An antibody Fv against a Penicillium AA1-like domain-containing protein

The binder covered a patch of strands and loops on a Penicillium AA1-like domain-containing protein, where arginines lay among small polar residues and hydrophobic side chains. Nothing was measured: all structures and outcomes here were computed.

Target: MKFSLPFCLALVTYITPALADGVAADVNIRYVDGEDEQISIFSDTGCYDTVNPTTSVRSIDVSQVDDRPKCIFYTDPGCKGDDWTIEVPKNSETGTKTQRFSRSFIVASLECFKAE

Starting Fv: VH: EVKLHQSGAELVNPGASVKISCKAPGYDIAEYFWEWVKQRPGHGLEWIGEILAEFDYINYNEKFKDKATFTADTSSNTAYMQLSSLTSDDSAVYYCAKDDFLYWGQGTTVTVSS VL: DIELTQSPSSMYASLGERVTITCKASQDVSDMLNWFQQKPGKSPKTLIYHADELADGVPSRFSGSGSGQDYSLIISSLEFEDMGIYYCLQDSNDLSTFGGGTKLELK

The predicted pose of the binder on its target:
Amino acid sequence: MKFSLPFCLALVTYITPALADGVAADVNIRYVDGEDEQISIFSDTGCYDTVNPTTSVRSIDVSQVDDRPKCIFYTDPGCKGDDWTIEVPKNSETGTKTQRFSRSFIVASLECFKAE
Amino acid sequence: EVKLHQSGAELVNPGASVKISCKAPGYDIAEYFWEWVKQRPGHGLEWIGEILAEFDYINYNEKFKDKATFTADTSSNTAYMQLSSLTSDDSAVYYCAKDDFLYWGQGTTVTVSS
Amino acid sequence: DIELTQSPSSMYASLGERVTITCKASQDVSDMLNWFQQKPGKSPKTLIYHADELADGVPSRFSGSGSGQDYSLIISSLEFEDMGIYYCLQDSNDLSTFGGGTKLELK
């Protein structure tokens, strides 16, 4: 007679993946047409569709509010398409990162995460 | 590996104009910010301004607003700077630059005869 | 206008010496600070961009540091070919400006 190993009841625990950590940030997008877009991102904002997606960005400021942010800027609405990441560095004295662009880049959406 | 090519040296009379060209083979000039820089002996480097031709964007340093005119010709894939009403103070080497000044042209010497 | 003050305006240094050149901005430039080398009769060559990023093909003895208003270019061990003039540039706003330059000569 073969002894079967004890039958352990396998509990399938459904572990929900941790939600992506949103972060608060203040974002200023300066456009080549001379207009600004000032955006307050909150930790629960998720993907933000920009107001002025028809002309090129000259520069973007990302400013830390609480936790250090990493913001991803996208060419299509809904955080899709090509992207560019701006991260406020560790030990920033100002809590602000300015990025100027070397080529045309149209931003249609962005989202911000807690930087590691 | 990125090479910017500028037009050759110019010797011009006071009051004349000169047009300097800048090319970057393999790159569509309209999609990039192009920077223009002046260097006189003893005066270091001065930023003249920039152009993004795709969106008709031009930004001049206020000092050069009445001196320099930027254009781009997409059919020849060439950026231009015209300097007008030349005086001896305009005698300098002029550079074009690309990608946040990462790449520089070889320079164009402009000499305004006295 | 954002003014950039380079120090020293000129210096002599020996081969193998550690050299530090500073650039102080009149206001915060958010690490949008570049360093260039210019040898006699040549166009500027970019060494450092974004305060501390080494440009391709630049020897690792060059480094950049700093933040806010205070930035430095460091040559860890001076070599014969490092003679020339060094410039900083800020491009944090719509009016890019250069420092006055630092002339580096070998003893």
């Amino acid at each position: 007679m073969k002894f079967s190993l004890p039958f352990c009841l396998a509990l399938v625990t459904y572990i929900t993946p941790a939600l992506a950590d949103g972060v608060a940030a203040d974002v200023n997008i300066r456009y080549v047409d001379g207009e600004d877009e000032q955006i307050s991102i909150f930790s629960d904002t998720g993907c933000y569709d920009t107001v002025n997606p028809t002309t090129s960005v000259r520069s973007i400021d990302v400013s830390q509010v609480d936790d250090r942010p990493k913001c991803i800027f996208y060419t299509d609405p809904g955080c899709k398409g090509d992207d560019w990441t701006i991260e406020v560095p560790k030990n920033s004295e100002t809590g602000t990162k300015t990025q100027r662009f070397s080529r045309s880049f149209i931003v249609a959406s962005l989202e911000c995460f807690k930087a590691e | 590996e990125v090479k910017l090519h500028q037009s050759g040296a110019e010797l011009v009379n006071p009051g004349a104009s000169v047009k300097i060209s800048c090319k970057a083979p393999g790159y569509d000039i309209a999609e990039y910010f192009w920077e223009w820089v002046k260097q006189r002996p003893g005066h270091g480097l001065e930023w003249i301004g920039e152009i993004l031709a795709e969106f008709d964007y031009i930004n001049y340093n206020e000092k050069f607003k009445d001196k320099a005119t930027f254009t781009a010709d997409t059919s020849s894939n060439t950026a231009y700077m015209q300097l007008s009403s030349l005086t001896s103070d305009d005698s300098a080497v002029y550079y074009c630059a690309k990608d946040d000044f990462l790449y520089w042209g070889q320079g164009t010497t402009v000499t305004v005869s006295s | 206008d954002i003014e950039l003050t380079q120090s020293p305006s000129s210096m002599y240094a020996s081969l193998g010496e550690r050299v530090t050149i500073t650039c102080k901005a009149s206001q915060d430039v958010s690490d949008m600070l570049n360093w260039f080398q210019q040898k006699p009769g040549k166009s500027p060559k970019t060494l450092i961009y974004h305060a501390d990023e080494l440009a391709d093909g630049v020897p690792s003895r060059f480094s950049g540091s700093g933040s806010g208003q205070d930035y430095s270019l460091i040559i860890s061990s001076l070599e014969f070919e490092d003679m020339g003039i060094y410039y900083c540039l800020q491009d944090s706003n719509d009016l890019s400006t250069f420092g006055g330059g630092t002339k580096l000569e070998l003893k």

Residues are numbered sequentially along each chain, without an antibody numbering scheme. Binder residues are marked heavy-chain or light-chain, and unmarked residues belong to the target. Each design was built from and compared with the template, the best design up to that point.

With heavy-chain Phe33Val and Tyr57Phe, the predicted complex was far looser than with the starting template. Heavy-chain Phe33, in CDR-H1, had lain against Val32, Arg58, Phe101, Ser102 and Arg103. Valine kept the backbone hydrogen bond to Ser102 but packed only against that residue and Arg58. In CDR-H2, removing the tyrosine hydroxyl preserved contact with Val32 but not Arg58. Either loss of packing could have mattered.

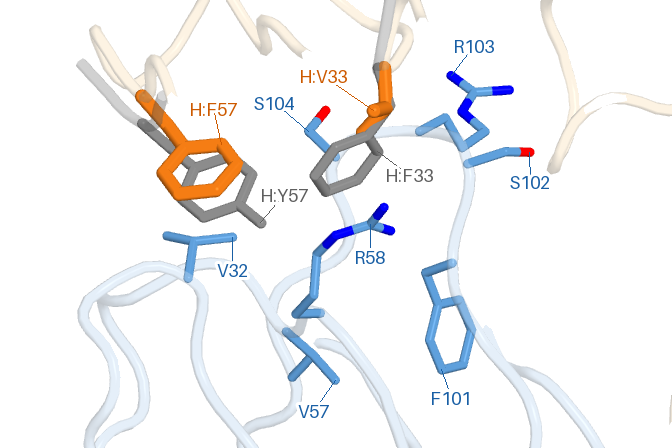
Heavy-chain Phe33Val and Tyr57Phe near Val32, Arg58 and Phe101, with old side chains gray, new ones orange and target residues blue. Dashes in these pictures mark polar contacts in a single prediction; the description keeps to bonds found in a majority of the models.

Relative to the template, light-chain Ser30His, Met32Lys, Asp94Trp and Ser96Trp made the predicted interaction much weaker. No reliable pose emerged, so the new contacts were unknown. Light-chain Ser30 and Met32 had rested on Thr98, the methionine also on Arg100. Trading the salt bridge between light-chain Asp94 and Arg100 for bulk, with a lysine added nearby, plausibly suited this positive surface poorly.

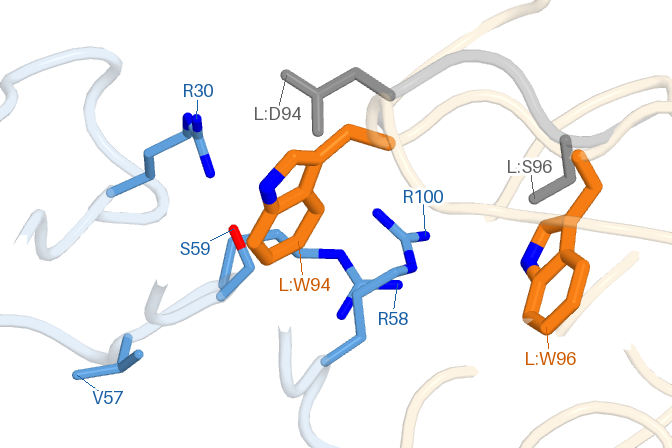
Light-chain Asp94Trp and Ser96Trp, laid onto the template's pose, near Arg58 and Arg100.

When it came to heavy-chain Asp100Asn and light-chain Asn93Asp, predicted binding got better. In CDR-H3, the aspartate had only grazed Arg100, Phe101 and Ser102, whereas asparagine packed against Arg100 and hydrogen-bonded to its backbone. An amide can donate a hydrogen bond, which a carboxylate cannot. Light-chain Asp93 retained its predecessor's backbone hydrogen bond to Arg100 and added negative charge. Either mutation may have helped, and both entered the template.

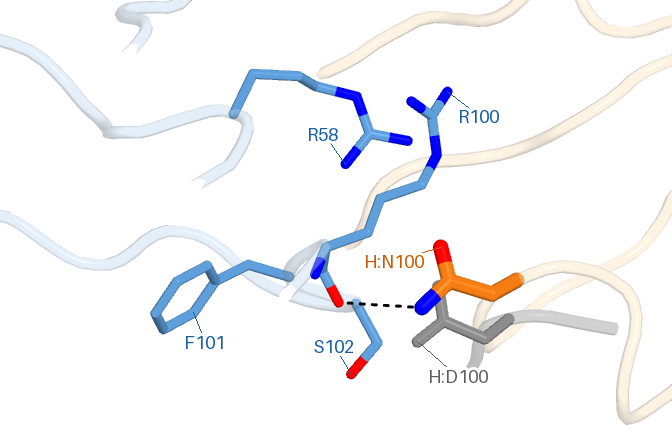
Heavy-chain Asp100Asn near Arg100, Phe101 and Ser102.

The design with heavy-chain Ile58Leu and light-chain Ser30Asp was predicted to preserve affinity. Neither original residue made steady contact in this template. The leucine made none either, and the aspartate merely brushed Thr94 and Thr98, suggesting a tolerant rim. Neither mutation was kept.

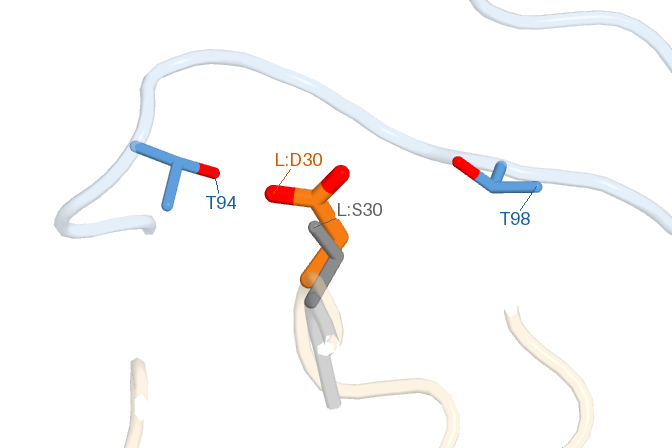
Light-chain Ser30Asp near Thr94 and Thr98.

The complex bearing heavy-chain Glu50Ile and Phe55Gln with light-chain Glu53Gln and Ser96Gly was likely far looser than the template's. Isoleucine could not replace the salt bridges from heavy-chain Glu50 to Arg58 and Arg100, and the bridge from heavy-chain Glu35 to Arg58 also disappeared. Heavy-chain Gln55 hydrogen-bonded to Ser56 and met Val32, but gave up the ring's packing on Thr55, Ser104 and Ile106. The light-chain mutations removed only glancing contacts. The new hydrogen bonds apparently could not offset these losses.

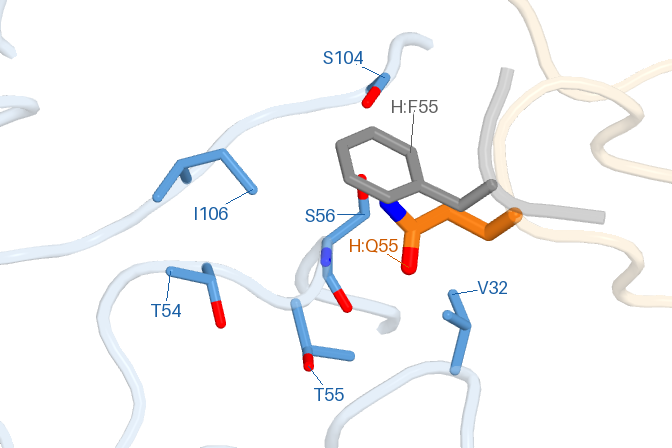
Heavy-chain Phe55Gln near Val32, Ser56 and Ile106.

Heavy-chain Leu52Tyr, Phe55Tyr and Tyr57Glu with light-chain Ser96Thr left the modelled interaction much weaker than the template's. The binder could not be placed with confidence. The original CDR-H2 side chains had covered a stretch including Val32, Ser104 and Ile106, and more polar replacements may have matched those valine and isoleucine surfaces poorly.

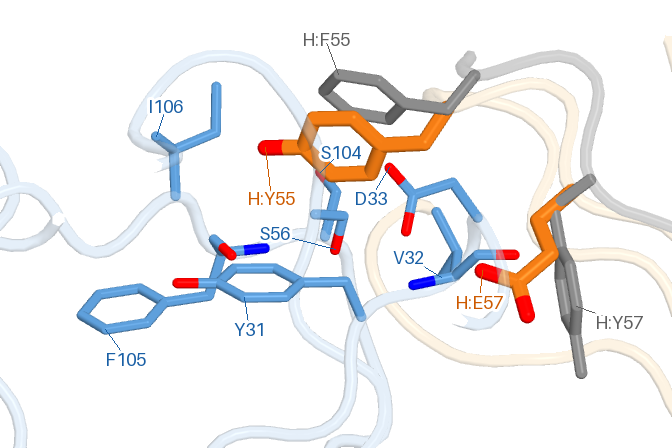
Heavy-chain Phe55Tyr and Tyr57Glu, laid onto the template's pose, near Val32, Ser56 and Ile106.

As for heavy-chain Glu31Tyr and Tyr57Leu with light-chain Asp91Trp and Ser96Trp, expected binding got far worse. The pose was uncertain. Tyrosine could not reproduce the salt bridge from heavy-chain Glu31 to Arg103, and leucine removed the ring lying on Val32 and Arg58. The tryptophans may also have crowded CDR-L3 around Arg100.

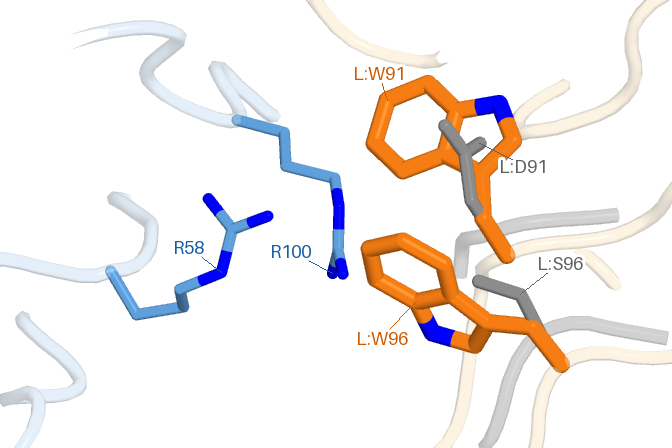
Light-chain Asp91Trp and Ser96Trp, laid onto the template's pose, near Arg58 and Arg100.

The combination of heavy-chain Tyr32Glu, Phe33Gln, Tyr57Phe and Asp99Gln was predicted to lower affinity sharply. It yielded no dependable pose. Heavy-chain Tyr32 had leaned on Arg103, and heavy-chain Asp99 on Ser102. Aromatic faces pack well against arginine, so replacing the adjacent CDR-H1 rings with flexible polar side chains was a plausible cause.

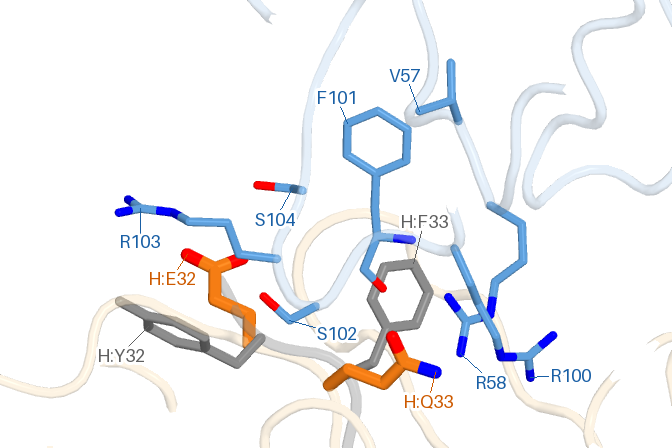
Heavy-chain Phe33Gln and Tyr32Glu, laid onto the template's pose, near Phe101, Ser102 and Arg103.

With heavy-chain Phe33Arg and Asn100Trp, the computed complex was far looser than the template's. Its arrangement remained unresolved. Arginine brought positive charge to a position flanked by Arg58 and Arg103, while tryptophan replaced the compact amide bonded to the Arg100 backbone. Repulsion and crowding were both possible.

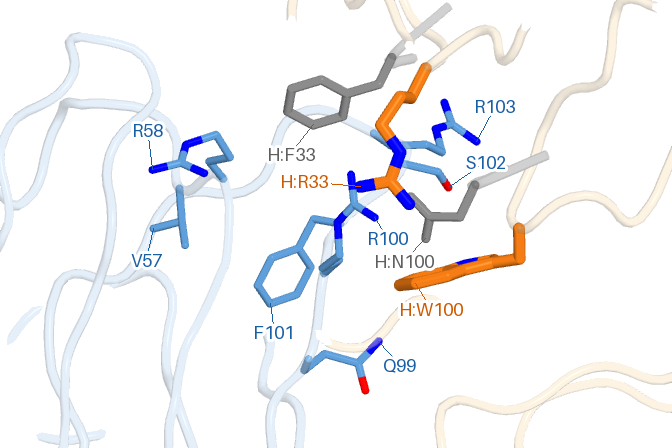
Heavy-chain Phe33Arg and Asn100Trp near Arg58, Arg100 and Arg103.

Compared with the template, heavy-chain Phe33Tyr, Glu50Leu, Phe55Tyr and Tyr57His greatly weakened the predicted interaction. No convincing pose was found. The ring positions stayed aromatic but became more polar, and leucine removed the carboxylate shared by Arg58 and Arg100. That loss alone might have sufficed, leaving the effect of the ring changes unclear.

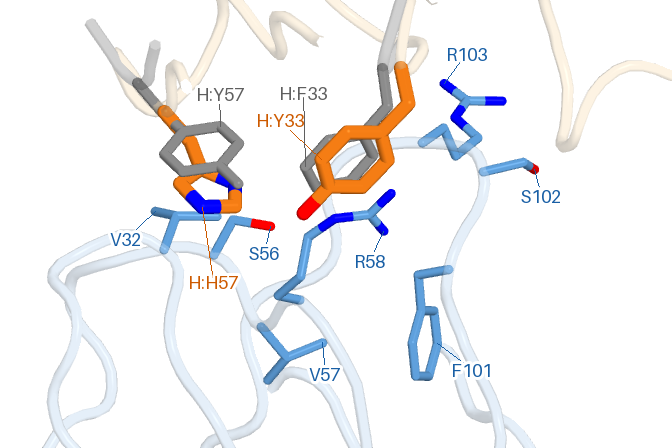
Heavy-chain Phe33Tyr and Tyr57His, laid onto the template's pose, near Val32, Arg58 and Phe101.

Turning to heavy-chain Phe33Met and light-chain Asp91Gly, modelled binding fell steeply. The binder had no well-defined placement. Methionine, though hydrophobic, lacked the flat face that had spanned Val32 to Arg103. Glycine removed a side chain packed against Arg100 and may have made CDR-L3 more flexible.

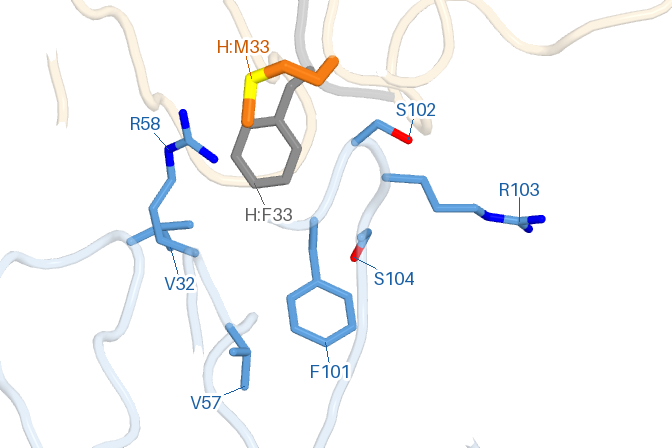
Heavy-chain Phe33Met near Val32, Arg58, Phe101 and Arg103.

The design carrying heavy-chain Tyr32Asn, Asp99Ser and Asn100Gly with light-chain Asp91Glu had much lower predicted affinity. The longer glutamate gained a salt bridge to Arg100, but the smaller heavy-chain residues only skimmed Ser102 or Arg103, and the hydrogen bond from heavy-chain Asn100 was gone. Heavy-chain Glu31 also lost its bridge to Arg103, and heavy-chain Phe55 its contact with Ser104. These losses seemed to outweigh the added ion pair.

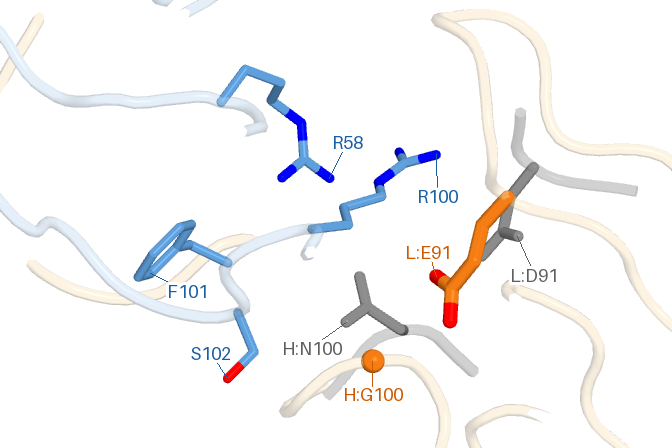
Heavy-chain Asn100Gly and light-chain Asp91Glu near Arg100 and Ser102.

The complex with heavy-chain Leu102Ile and light-chain Met32Leu, Asp91Leu and Ser92Asp was likely tighter than the template's. Light-chain Leu32 still packed on Thr98 and Arg100, and light-chain Leu91 kept both packing and a backbone hydrogen bond with Arg100. Light-chain Asp92 gained faint contact with Thr98 and Arg100, light-chain Asp93 lost its hydrogen bond, and heavy-chain Ile102 made no steady contact. The contacts did not clearly explain the gain, although leucines may fit well along the arginine's aliphatic stem. All four mutations were carried forward.

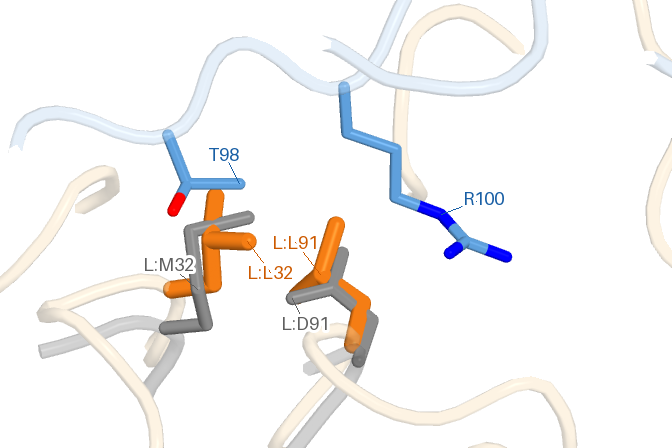
Light-chain Met32Leu and Asp91Leu near Thr98 and Arg100.

Against this template, heavy-chain Phe33Glu, Phe55Gln, Tyr57Leu and Asn100Ala made the predicted interaction far weaker. No trustworthy pose resulted. The mutations removed rings covering Val32, Arg58, Phe101 and Ile106, along with the amide at Arg100. A new acid among arginines apparently could not compensate.

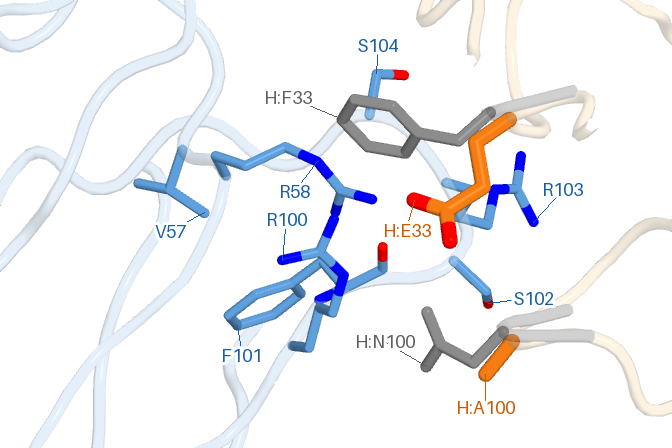
Heavy-chain Phe33Glu and Asn100Ala, laid onto the template's pose, near Arg58, Arg100 and Arg103.

In the case of heavy-chain Leu52Arg and light-chain Asp93Asn, expected binding got much worse. The pose was again in doubt. Heavy-chain Leu52 had packed on Ser104, where a long cation close to Arg103 may have fitted badly. Light-chain Asp93 had only grazed Arg100, but reverting it further reduced the binder's negative charge.

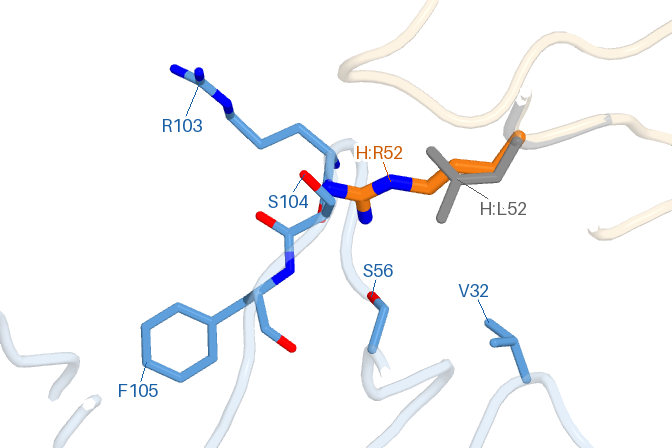
Heavy-chain Leu52Arg, laid onto the template's pose, near Arg103 and Ser104.

The best design combined heavy-chain Asp100Asn and Leu102Ile with light-chain Met32Leu, Asp91Leu, Ser92Asp and Asn93Asp. It was predicted to bind far better than the start, with a confidently modelled interface that included a hydrogen bond from light-chain Ser67, in the framework, to Glu93.

Final Fv: VH: EVKLHQSGAELVNPGASVKISCKAPGYDIAEYFWEWVKQRPGHGLEWIGEILAEFDYINYNEKFKDKATFTADTSSNTAYMQLSSLTSDDSAVYYCAKDNFIYWGQGTTVTVSS VL: DIELTQSPSSMYASLGERVTITCKASQDVSDLLNWFQQKPGKSPKTLIYHADELADGVPSRFSGSGSGQDYSLIISSLEFEDMGIYYCLQLDDDLSTFGGGTKLELK

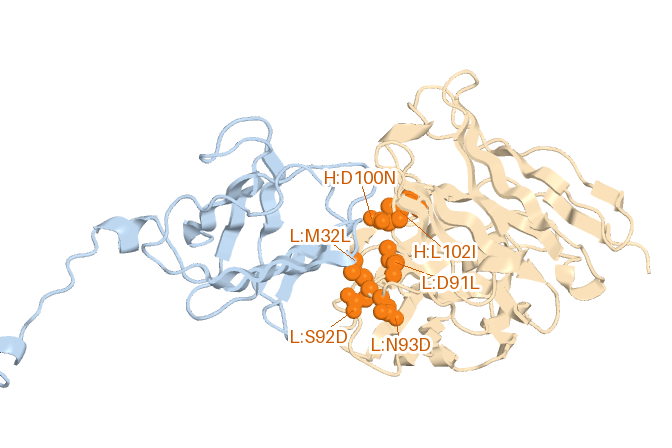
The final complex, with the target pale blue, the binder pale orange and side chains that differ from the start as orange spheres.

The predictions favored a binder that met the target's arginines with both charge and packing. Heavy-chain Glu31 paired with Arg103, Glu35 with Arg58, and Glu50 with Arg58 and Arg100. Heavy-chain Tyr32, Phe33, Phe55 and Tyr57 supplied aromatic surfaces, with heavy-chain Leu52 against Ser104. Around Arg100, the favored set was a small amide at heavy-chain 100, leucines at light-chain 32 and 91, and acids at light-chain 92 and 93. Mutations always came in groups, so individual contributions remained inferences. Within that limit, the predictions argued against replacing heavy-chain Phe33 or the CDR-H2 rings, removing heavy-chain Glu50, adding positive charge near the arginines, or putting tryptophans beside Arg100.